Mutating a nanobody against an ArsR family regulator

The target is an ArsR family transcriptional regulator from Methylobacteriaceae.

Target sequence: MNDDAALSMLVALAQETRLAVLLTLLRHLPDGVSAGRLAEAVGCAPSTLSFHVQHLAGAGLVRSHRQAQSVVYFAVPDTVGGLTTFLTRECCQGRPESCGLPPVGRMTQGQGCS

Starting nanobody, numbered sequentially along the chain: QVQLQESGGGLVQAGGSLRLSCAASGRTSSLRIMGWFRQAPGKEREFVATVDWKSGATVYADFVKGRFTLSRDNAKNMVYLQMNSLKPEDTAVYYCGAEVAPSGSGGLRSDVYWGQGTQVTVSS

Computed backbone of the complex, before any changes:
């Protein structure tokens, strides 16, 4: 992941609704969430959701799939993993435990994504 | 609190170019993101390109593939979309959209505003 891609993702996530959308979609993987259900889940109007979810899609954090007359959205987990790696690759001269992170290659199961 | 006015749409032949403009007025000191979306009849509004107002970082939809270029003029609170190599598939109403911080300084919370739209028609 290059710096421009990471910057786009960070800009996309620096908003309450977009963060809630991504977290909601991550919790539903491998299934998607319809546009209508997603708007209800995050508490916004459909046109406001469209603005935010399309911004996330433009940053590569979300993808869509058309099912009949509905649009279903999915988080892209590889992209989220790539951002996490990007943020930690320079951490403490390659010593993530010095930054309060688990050692590389060993992640604590059951901790929330944050 | 923010008004958006698009201009520059019109009819153009395939392979041609158009330049869209969007001017923001009102509470523009709180602009966070500004950019372009489009909507063809019977379809959802589709992301085209946005720019972060503070950093200048731009994001483009995959279908743009270098054909469109987003630029901005911070002093005039304007964004521009230069559209080259236009195809009939680009025919749509193009909307300027803006994300604005709420008046209460609600942290990461934002409001979204839309312009009236400008028609772009690409004939074969």
């Amino acid at each position: 992941m290059n710096d421009d891609a990471a910057l786009s993702m960070l800009v996309a996530l620096a908003q309450e609704t977009r963060l809630a959308v991504l977290l909601t979609l991550l919790r539903h993987l491998p299934d998607g969430v319809s546009a209508g259900r997603l708007a209800e889940a995050v508490g916004c109007a459909p046109s406001t959701l469209s603005f935010h979810v399309q911004h996330l899609a433009g940053a590569g954090l979300v993808r869509s799939h058309r099912q009949a007359q509905s649009v279903v959205y999915f988080a892209v987990p590889d992209t989220v993993g790539g951002l996490t790696t990007f943020l930690t690759r320079e951490c403490c001269q390659g010593r993530p435990e010095s930054c309060g992170l688990p050692p590389v290659g060993r992640m604590t199961q059951g901790q929330g994504c944050s | 609190q923010v008004q958006l006015q698009e201009s520059g749409g019109g009819l153009v032949q395939a392979g041609g170019s158009l330049r869209l403009s969007c001017a923001a007025s009102g509470r523009t000191s709180s602009l966070r993101i500004m950019g372009w979306f489009r909507q063809a009849p019977g379809k959802e509004r589709e992301f085209v390109a946005t720019v972060d107002w503070k950093s200048g970082a731009t994001v483009y939809a995959d279908f743009v593939k270098g054909r469109f270029t987003l630029s901005r003029d911070n002093a005039k609170n304007m964004v521009y979309l230069q559209m080259n190599s236009l195809k009939p598939e680009d025919t749509a109403v193009y909307y300027c959209g803006a994300e604005v911080a709420p008046s209460g300084s609600g942290g990461l919370r934002s409001d979204v505003y839309w312009g009236q739209g400008t028609q772009v028609t690409v004939s074969s």

All structures and binding effects here are computed predictions, and none is an experimental measurement.

The D52L/V59F/L108I mutant is predicted to bind about as well as its parent, the best design so far, which here is the starting nanobody. In the binder's CDR2, L52 turns a marginal contact with target V11 into hydrophobic packing, and F59 leaves target G58 for S8 and V11. In CDR3, I108 keeps the backbone hydrogen bond to target E16 but gives up A14. Gains and losses may cancel, and the parent stays.

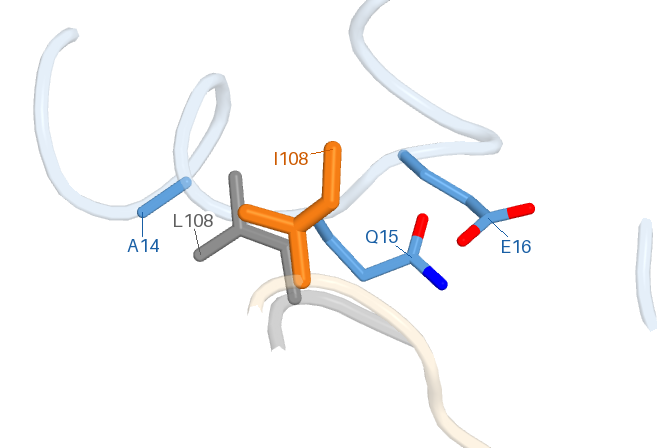
L108I beside target A14, Q15 and E16, with the old side chain gray, the new one orange and target residues blue. Throughout, dashed lines are the polar contacts of just the one model drawn; some don't hold up in repeat predictions, and the text doesn't count them.

With I33D/R109G/V112F, the binder is predicted to hold the target less tightly. In the parent, I33 of CDR1 rests against target H55, while in CDR3 R109 grazes target Q15 and E16, and V112 lies against target F51. The mutant cannot be placed reliably. A charge or extra bulk next to the target's rings could be responsible, but the mutations cannot be separated, and none is kept.

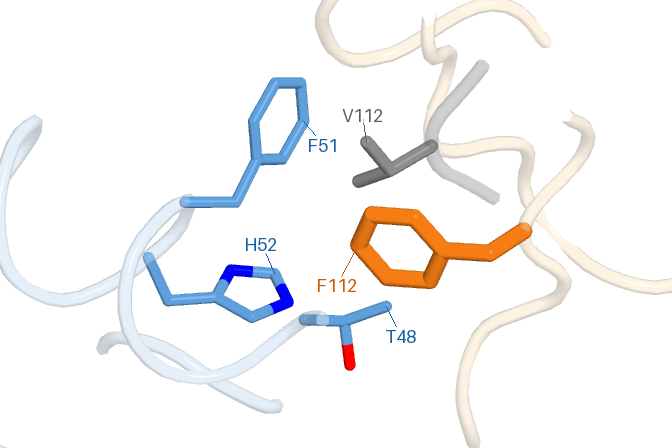
V112F with target T48, F51 and H52.

For R32K/T50S/V59Q, predicted affinity improves. The contacts do not show why. Binder R32 had no stable partner, and K32 sits near target R18, a like charge. Shortening T50 to serine loses a faint contact with target H55, and Q59 only brushes target Q54, H55 and G58, where valine lay against G58. All three mutations pass into the new parent.

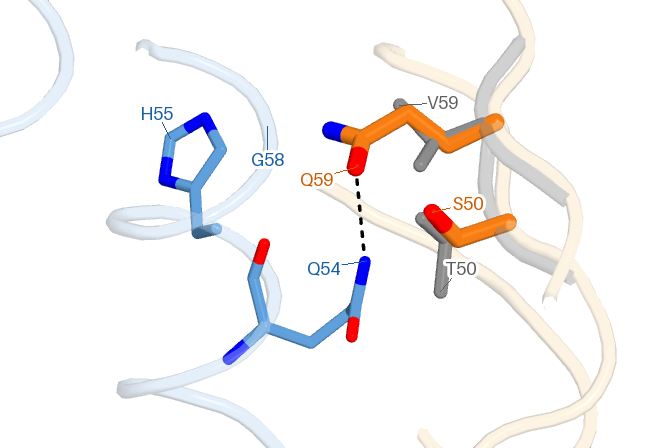
V59Q and T50S near target Q54, H55 and G58, with the old binder laid onto the new pose.

The A98P variant looks like a far worse binder than the parent in the prediction. Binder A98, at the base of CDR3, only skims target F51, yet the mutant has no dependable binding pose. Proline lacks a backbone NH and restricts the chain, so it probably distorts the strand leading into the loop. Alanine stays.

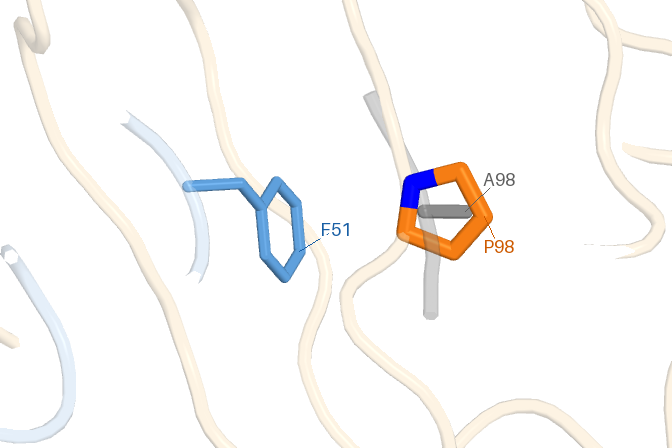
A98P near target F51, with the variant laid onto the parent's pose.

With A98L/E99D/V112L, the binder is expected to bind far less tightly, and its position on the target becomes uncertain. The parent's E99 forms a salt bridge with target R18 and lies along F51, while its V112 fits against target T48 and F51. Aspartate keeps the charge but may lack the reach, and the larger leucines may crowd F51. Any of these could be the cause, and the set is dropped.

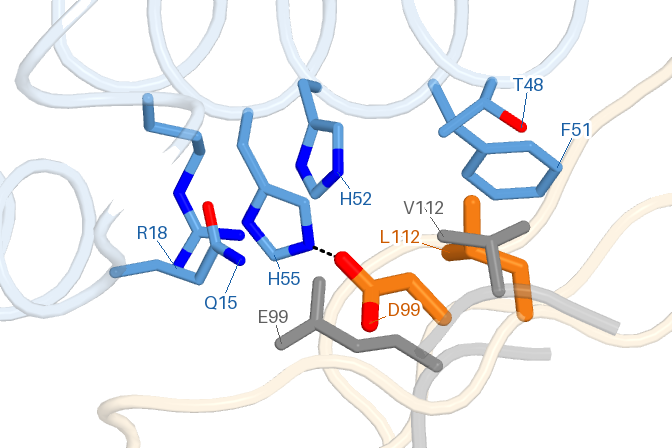
E99D and V112L among target Q15, R18, T48, F51, H52 and H55.

Predicted affinity for I33S/G97D/S110G is severely compromised, and no reliable complex emerges. In the parent, I33 covers target F51 and H55, G97 is at the edge of F51, and S110 hydrogen bonds to target Q15. The mutant strips away hydrophobic surface, brings a charge toward an aromatic ring and deletes a hydroxyl, each a plausible cost. The parent is unchanged.

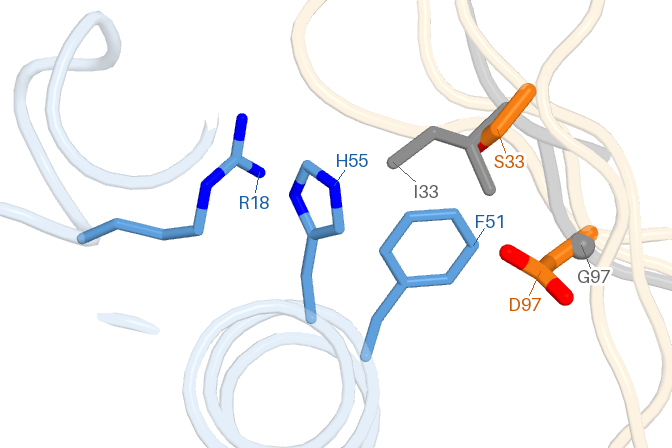
I33S and G97D near target R18, F51 and H55, with the variant laid onto the parent's pose.

The V112F variant, now made alone, is modelled as a worse binder than the parent. Binder F112 still meets target F51 but loses T48, and the nanobody shifts. Binder R109 loses a salt bridge to target E16, S110 its hydrogen bond to Q15, and W114 its contact with F51. The ring seems too large for the space, so valine stays.

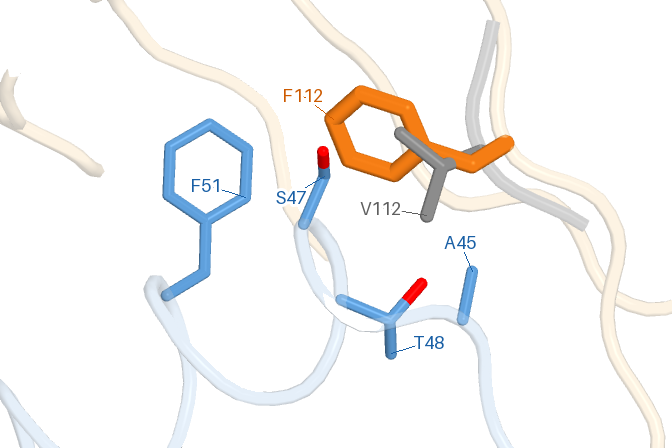
V112F with target A45, S47, T48 and F51, with the old binder laid onto the new pose.

With K32M, the binder is predicted to bind less tightly. Taking a positive charge away from target R18 should relieve repulsion, but methionine finds no lasting partner in CDR1's part of the interface, and binder L108 loses its contact with target A14. Lysine is retained.

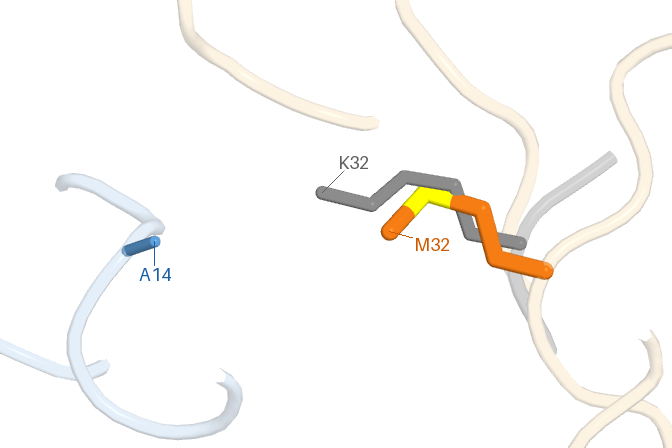
K32M beside target A14.

For K32I, predicted affinity is also reduced. Like methionine, isoleucine removes the like-charge pairing with target R18 and makes no stable contact of its own. The contacts do not explain the loss, but the two mutants together suggest that binder position 32 prefers lysine to a hydrophobic residue, and K32 stays.

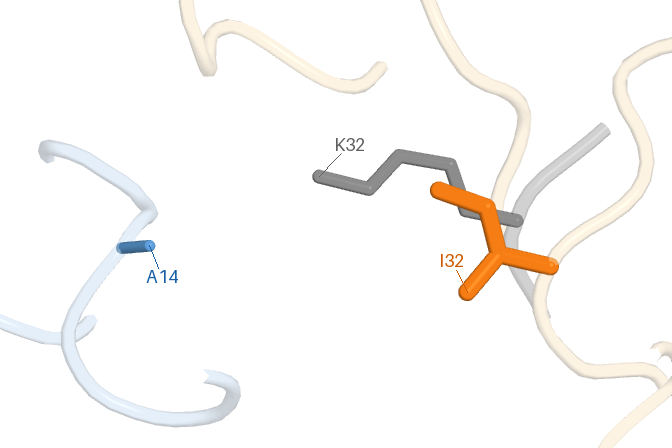
K32I beside target A14.

The G97F variant is predicted to be a better binder than the parent. Glycine at the base of CDR3 hardly reached target F51, whereas phenylalanine sits against it, and burying ring against ring probably helps. The nanobody moves, so that its framework R45 and F47 make hydrogen bonds involving backbone atoms with target Q54, and F47 meets H55. In exchange, binder I33 leaves target F51, V112 leaves T48, and R109 loses its salt bridge to E16. This mutant becomes the parent.

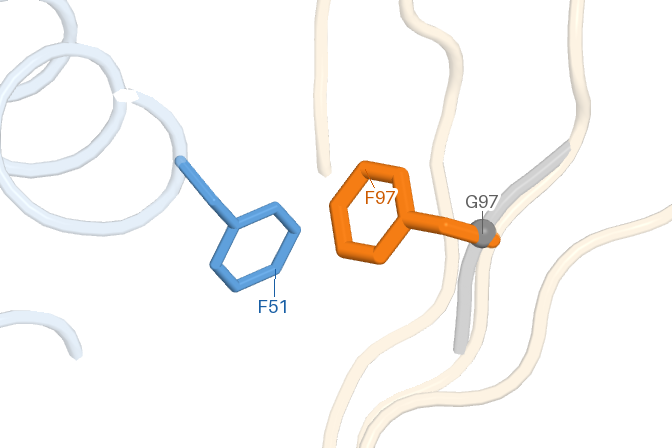
G97F with target F51, with the old binder laid onto the new pose.

With Q59V/F97G/R109P, modelled binding is far weaker. In the parent's pose, Q59 hydrogen bonds to target H55 and the backbone of S8; valine cannot, and only rests against S8 and V11. G97 gives up the ring contact with target F51, and P109 meets target C44 in place of a faint contact with E16. The binder shifts, and although its E99 gains target Q15 and H52, its F47 loses the hydrogen bond to Q54 and its D52 leaves V11. The blame cannot be divided, and nothing is kept.

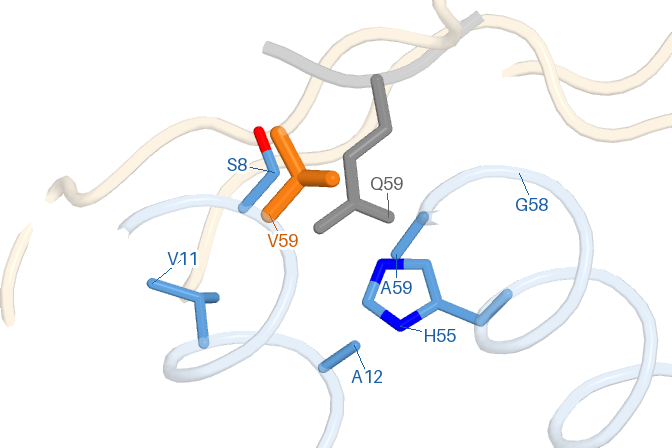
Q59V among target S8, V11, A12, H55, G58 and A59.

Predicted affinity for S50K/Q59S/F97M is compromised. Binder S50 hydrogen bonded to target H55, and K50 reaches Q54 instead. S59 makes none of glutamine's contacts, presumably because it is too short, while M97 still touches target F51. As the pose changes, binder I33 trades target H55 for F51, and R45 loses its hydrogen bond to Q54. The loss of partners for H55 may matter, and the parent stands.

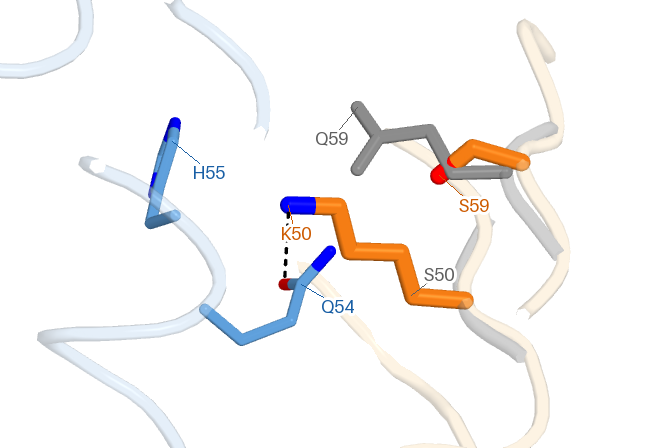
Q59S and S50K near target Q54 and H55, with the old binder laid onto the new pose.

The S55A/F97L/S110T variant is computed to be a worse binder than the parent. In the binder's CDR2, S55A removes slight contacts with target L7 and V11. T110 keeps the hydrogen bond to target Q15 and adds some packing, and L97 still meets F51. However, the binder shifts, and its R45 and F47 both lose their hydrogen bonds to target Q54. That pose may depend on a ring at position 97, though this mutant does not isolate it. The set is discarded.

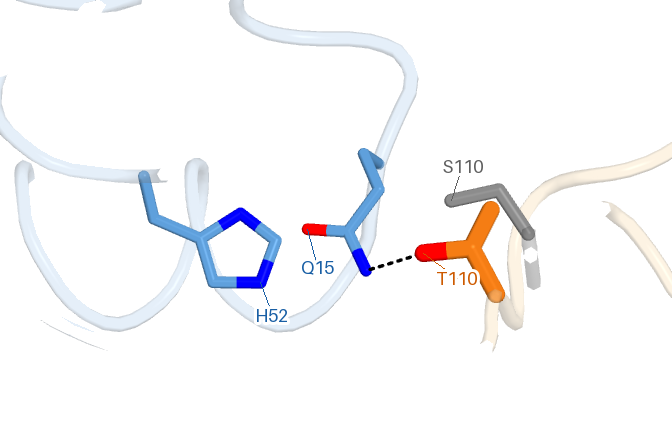
S110T with target Q15 and H52.

With D52W, the binder is predicted to bind far less tightly. The parent's D52 lies against target V11, and with tryptophan there the complex cannot be modelled with confidence. The large ring may not fit the way this parent sits on the target, so aspartate stays.

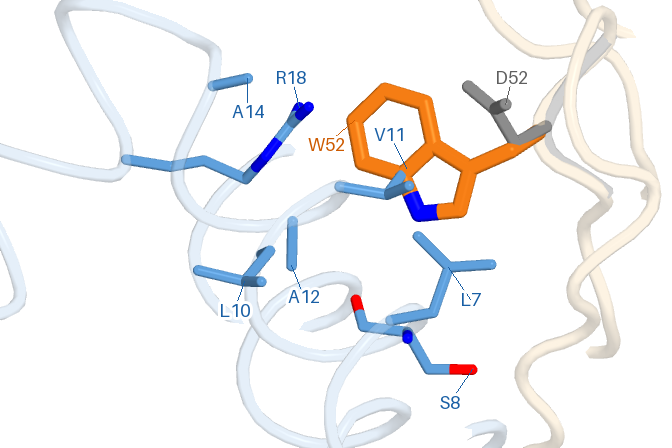
D52W near target L7, S8, V11, A12 and R18, with the variant laid onto the parent's pose.

For L108N, predicted affinity falls sharply, again without a trustworthy pose. Binder L108 nestles against target A14, Q15 and E16, and its backbone hydrogen bonds to that of E16. Asparagine is of similar size but polar, and isoleucine was tolerated in the first mutant, so a hydrophobic side chain probably holds this part of CDR3 in place. Leucine is retained.

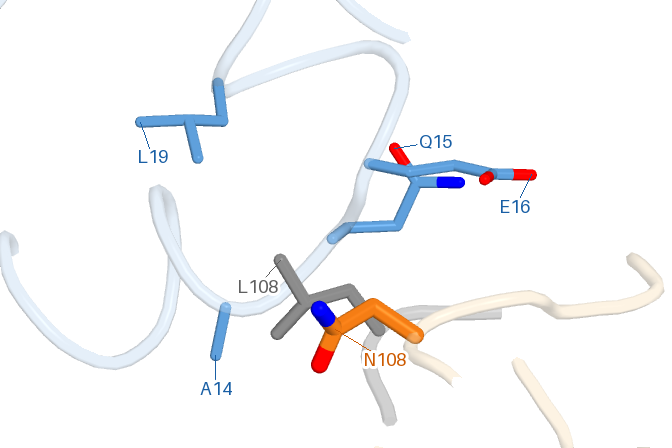
L108N near target A14, Q15, E16 and L19, with the variant laid onto the parent's pose.

The D52W/K54I/F97G variant is predicted to be a far better binder than the parent. Binder W52 now spans target V11, A12 and H55, where aspartate reached only V11. Binder position 54 has no stable contact before or after, and G97 gives up most of the contact with target F51. The nanobody resettles: its R45 and F47 lose their hydrogen bonds to target Q54, but I33 regains F51, and K32 hydrogen bonds to the backbone of target A14 while again lying near R18.

D52W was harmful alone, and F97G was part of an earlier losing set, so the effects depend on context. A reasonable inference is that W52 and F97 favor incompatible poses, though K54I may also contribute. All three mutations are carried forward.

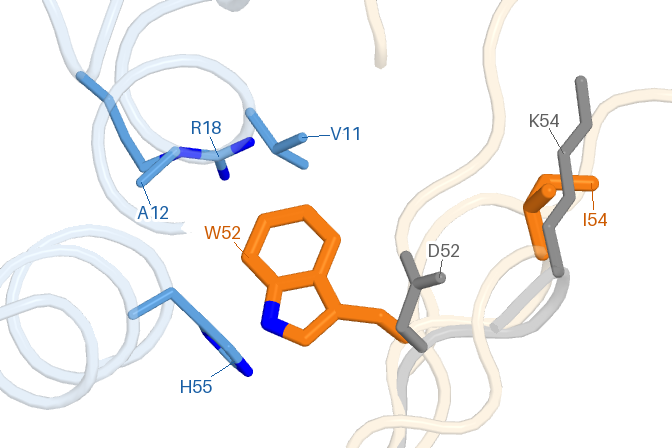
D52W and K54I with target V11, A12, R18 and H55, with the old binder laid onto the new pose.

With W52K, the binder is expected to bind far less tightly. Lysine keeps contact with target V11 but loses A12 and H55. Binder K32 also loses its hydrogen bond to target A14, and binder S50 lets go of H55. This single change shows that tryptophan matters in the present parent, probably because its broad ring both covers the patch and steadies neighboring contacts. W52 stays.

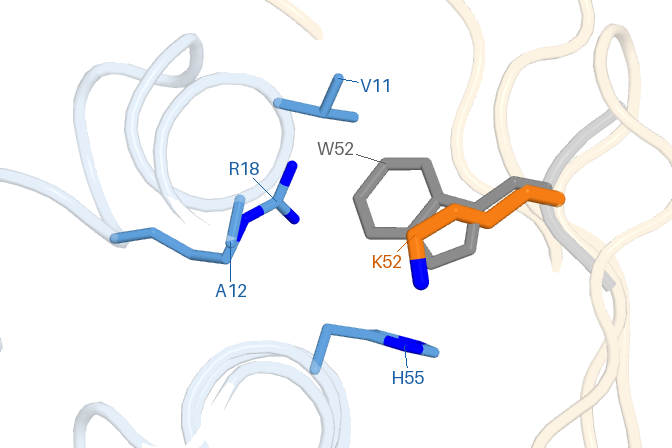
W52K among target V11, A12, R18 and H55.

Predicted affinity for A98T is essentially unaltered. Threonine, like alanine, only grazes target F51, and binder L108 loses its contact with target A14 at no evident cost. The position seems to accept a small side chain that, unlike proline, leaves the backbone NH intact. With nothing gained, the parent stays.

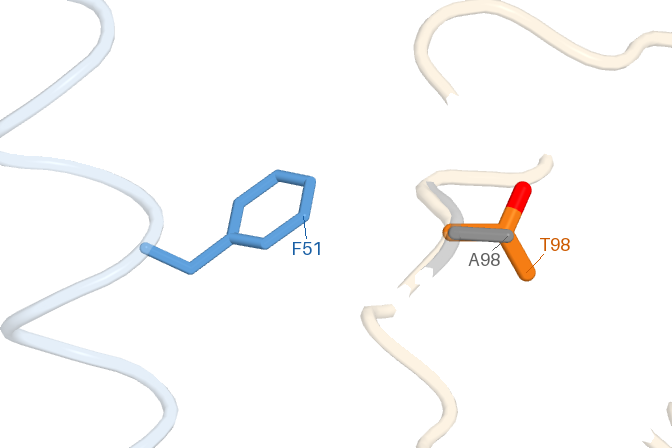
A98T near target F51.

The Q59K/A98S/S110N variant is modelled as a far worse binder than the parent. Binder Q59 hydrogen bonded to the backbone of target Q54, whereas lysine merely brushes G58. N110 loses serine's hydrogen bond to target Q15, and S98 remains at the fringe of F51. Binder W52 also loses target H55, and W114 its hydrogen bond to S47. Since threonine was tolerated at 98, the mutations at 59 and 110 are the likelier causes. None is kept.

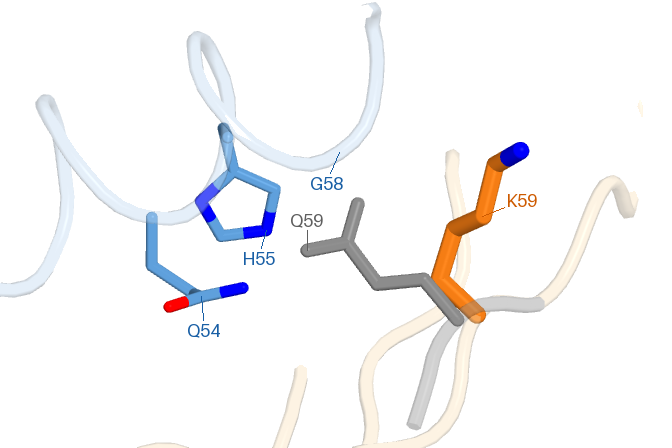
Q59K near target Q54, H55 and G58.

The best design overall is therefore the parent produced by D52W/K54I/F97G. It differs from the start by R32K/T50S/D52W/K54I/V59Q, has a confidently modelled interface and is predicted to bind far better.

Final sequence: QVQLQESGGGLVQAGGSLRLSCAASGRTSSLKIMGWFRQAPGKEREFVASVWWISGATQYADFVKGRFTLSRDNAKNMVYLQMNSLKPEDTAVYYCGAEVAPSGSGGLRSDVYWGQGTQVTVSS

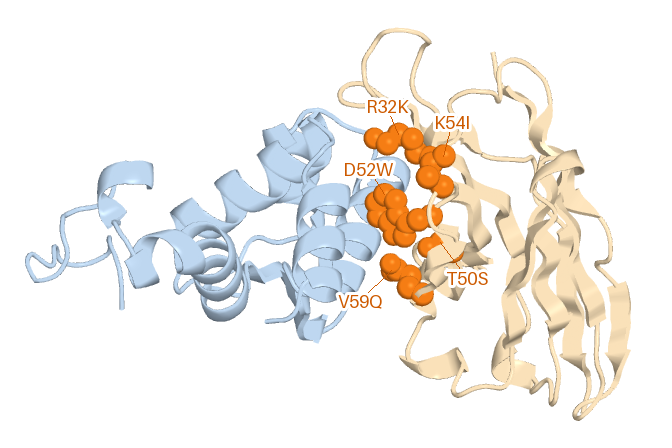
The whole final complex, with the target pale blue, the binder pale orange and side chains that differ from the start as orange spheres.

The predictions favor a binder that surrounds target F51 with nonpolar surface, supplied by I33, F37, V112, W114 and the stem of E99. They also favor tryptophan at binder position 52 against target V11, A12 and H55, as seen with glycine at 97 and isoleucine at 54. At the target's A14 to E16 stretch, they favor a hydrophobic residue at binder position 108, whose backbone pairs with E16.

Polar contacts ring this core. The favored binder has E99 for a salt bridge to target R18, a small hydroxyl at 110 for Q15, S50 for H55, Q59 for the backbone of Q54, and K32 for the backbone of A14. Of these, only K32 was tested by single mutations, so the case for the others is less direct.

The predictions argue against proline at binder position 98, a large ring at 112, asparagine at 108, hydrophobic residues at 32 and lysine at 52. Less certainly, they disfavor polar residues at 33. They also warn against combining W52 with F97, although each belongs to an improved design in its own setting.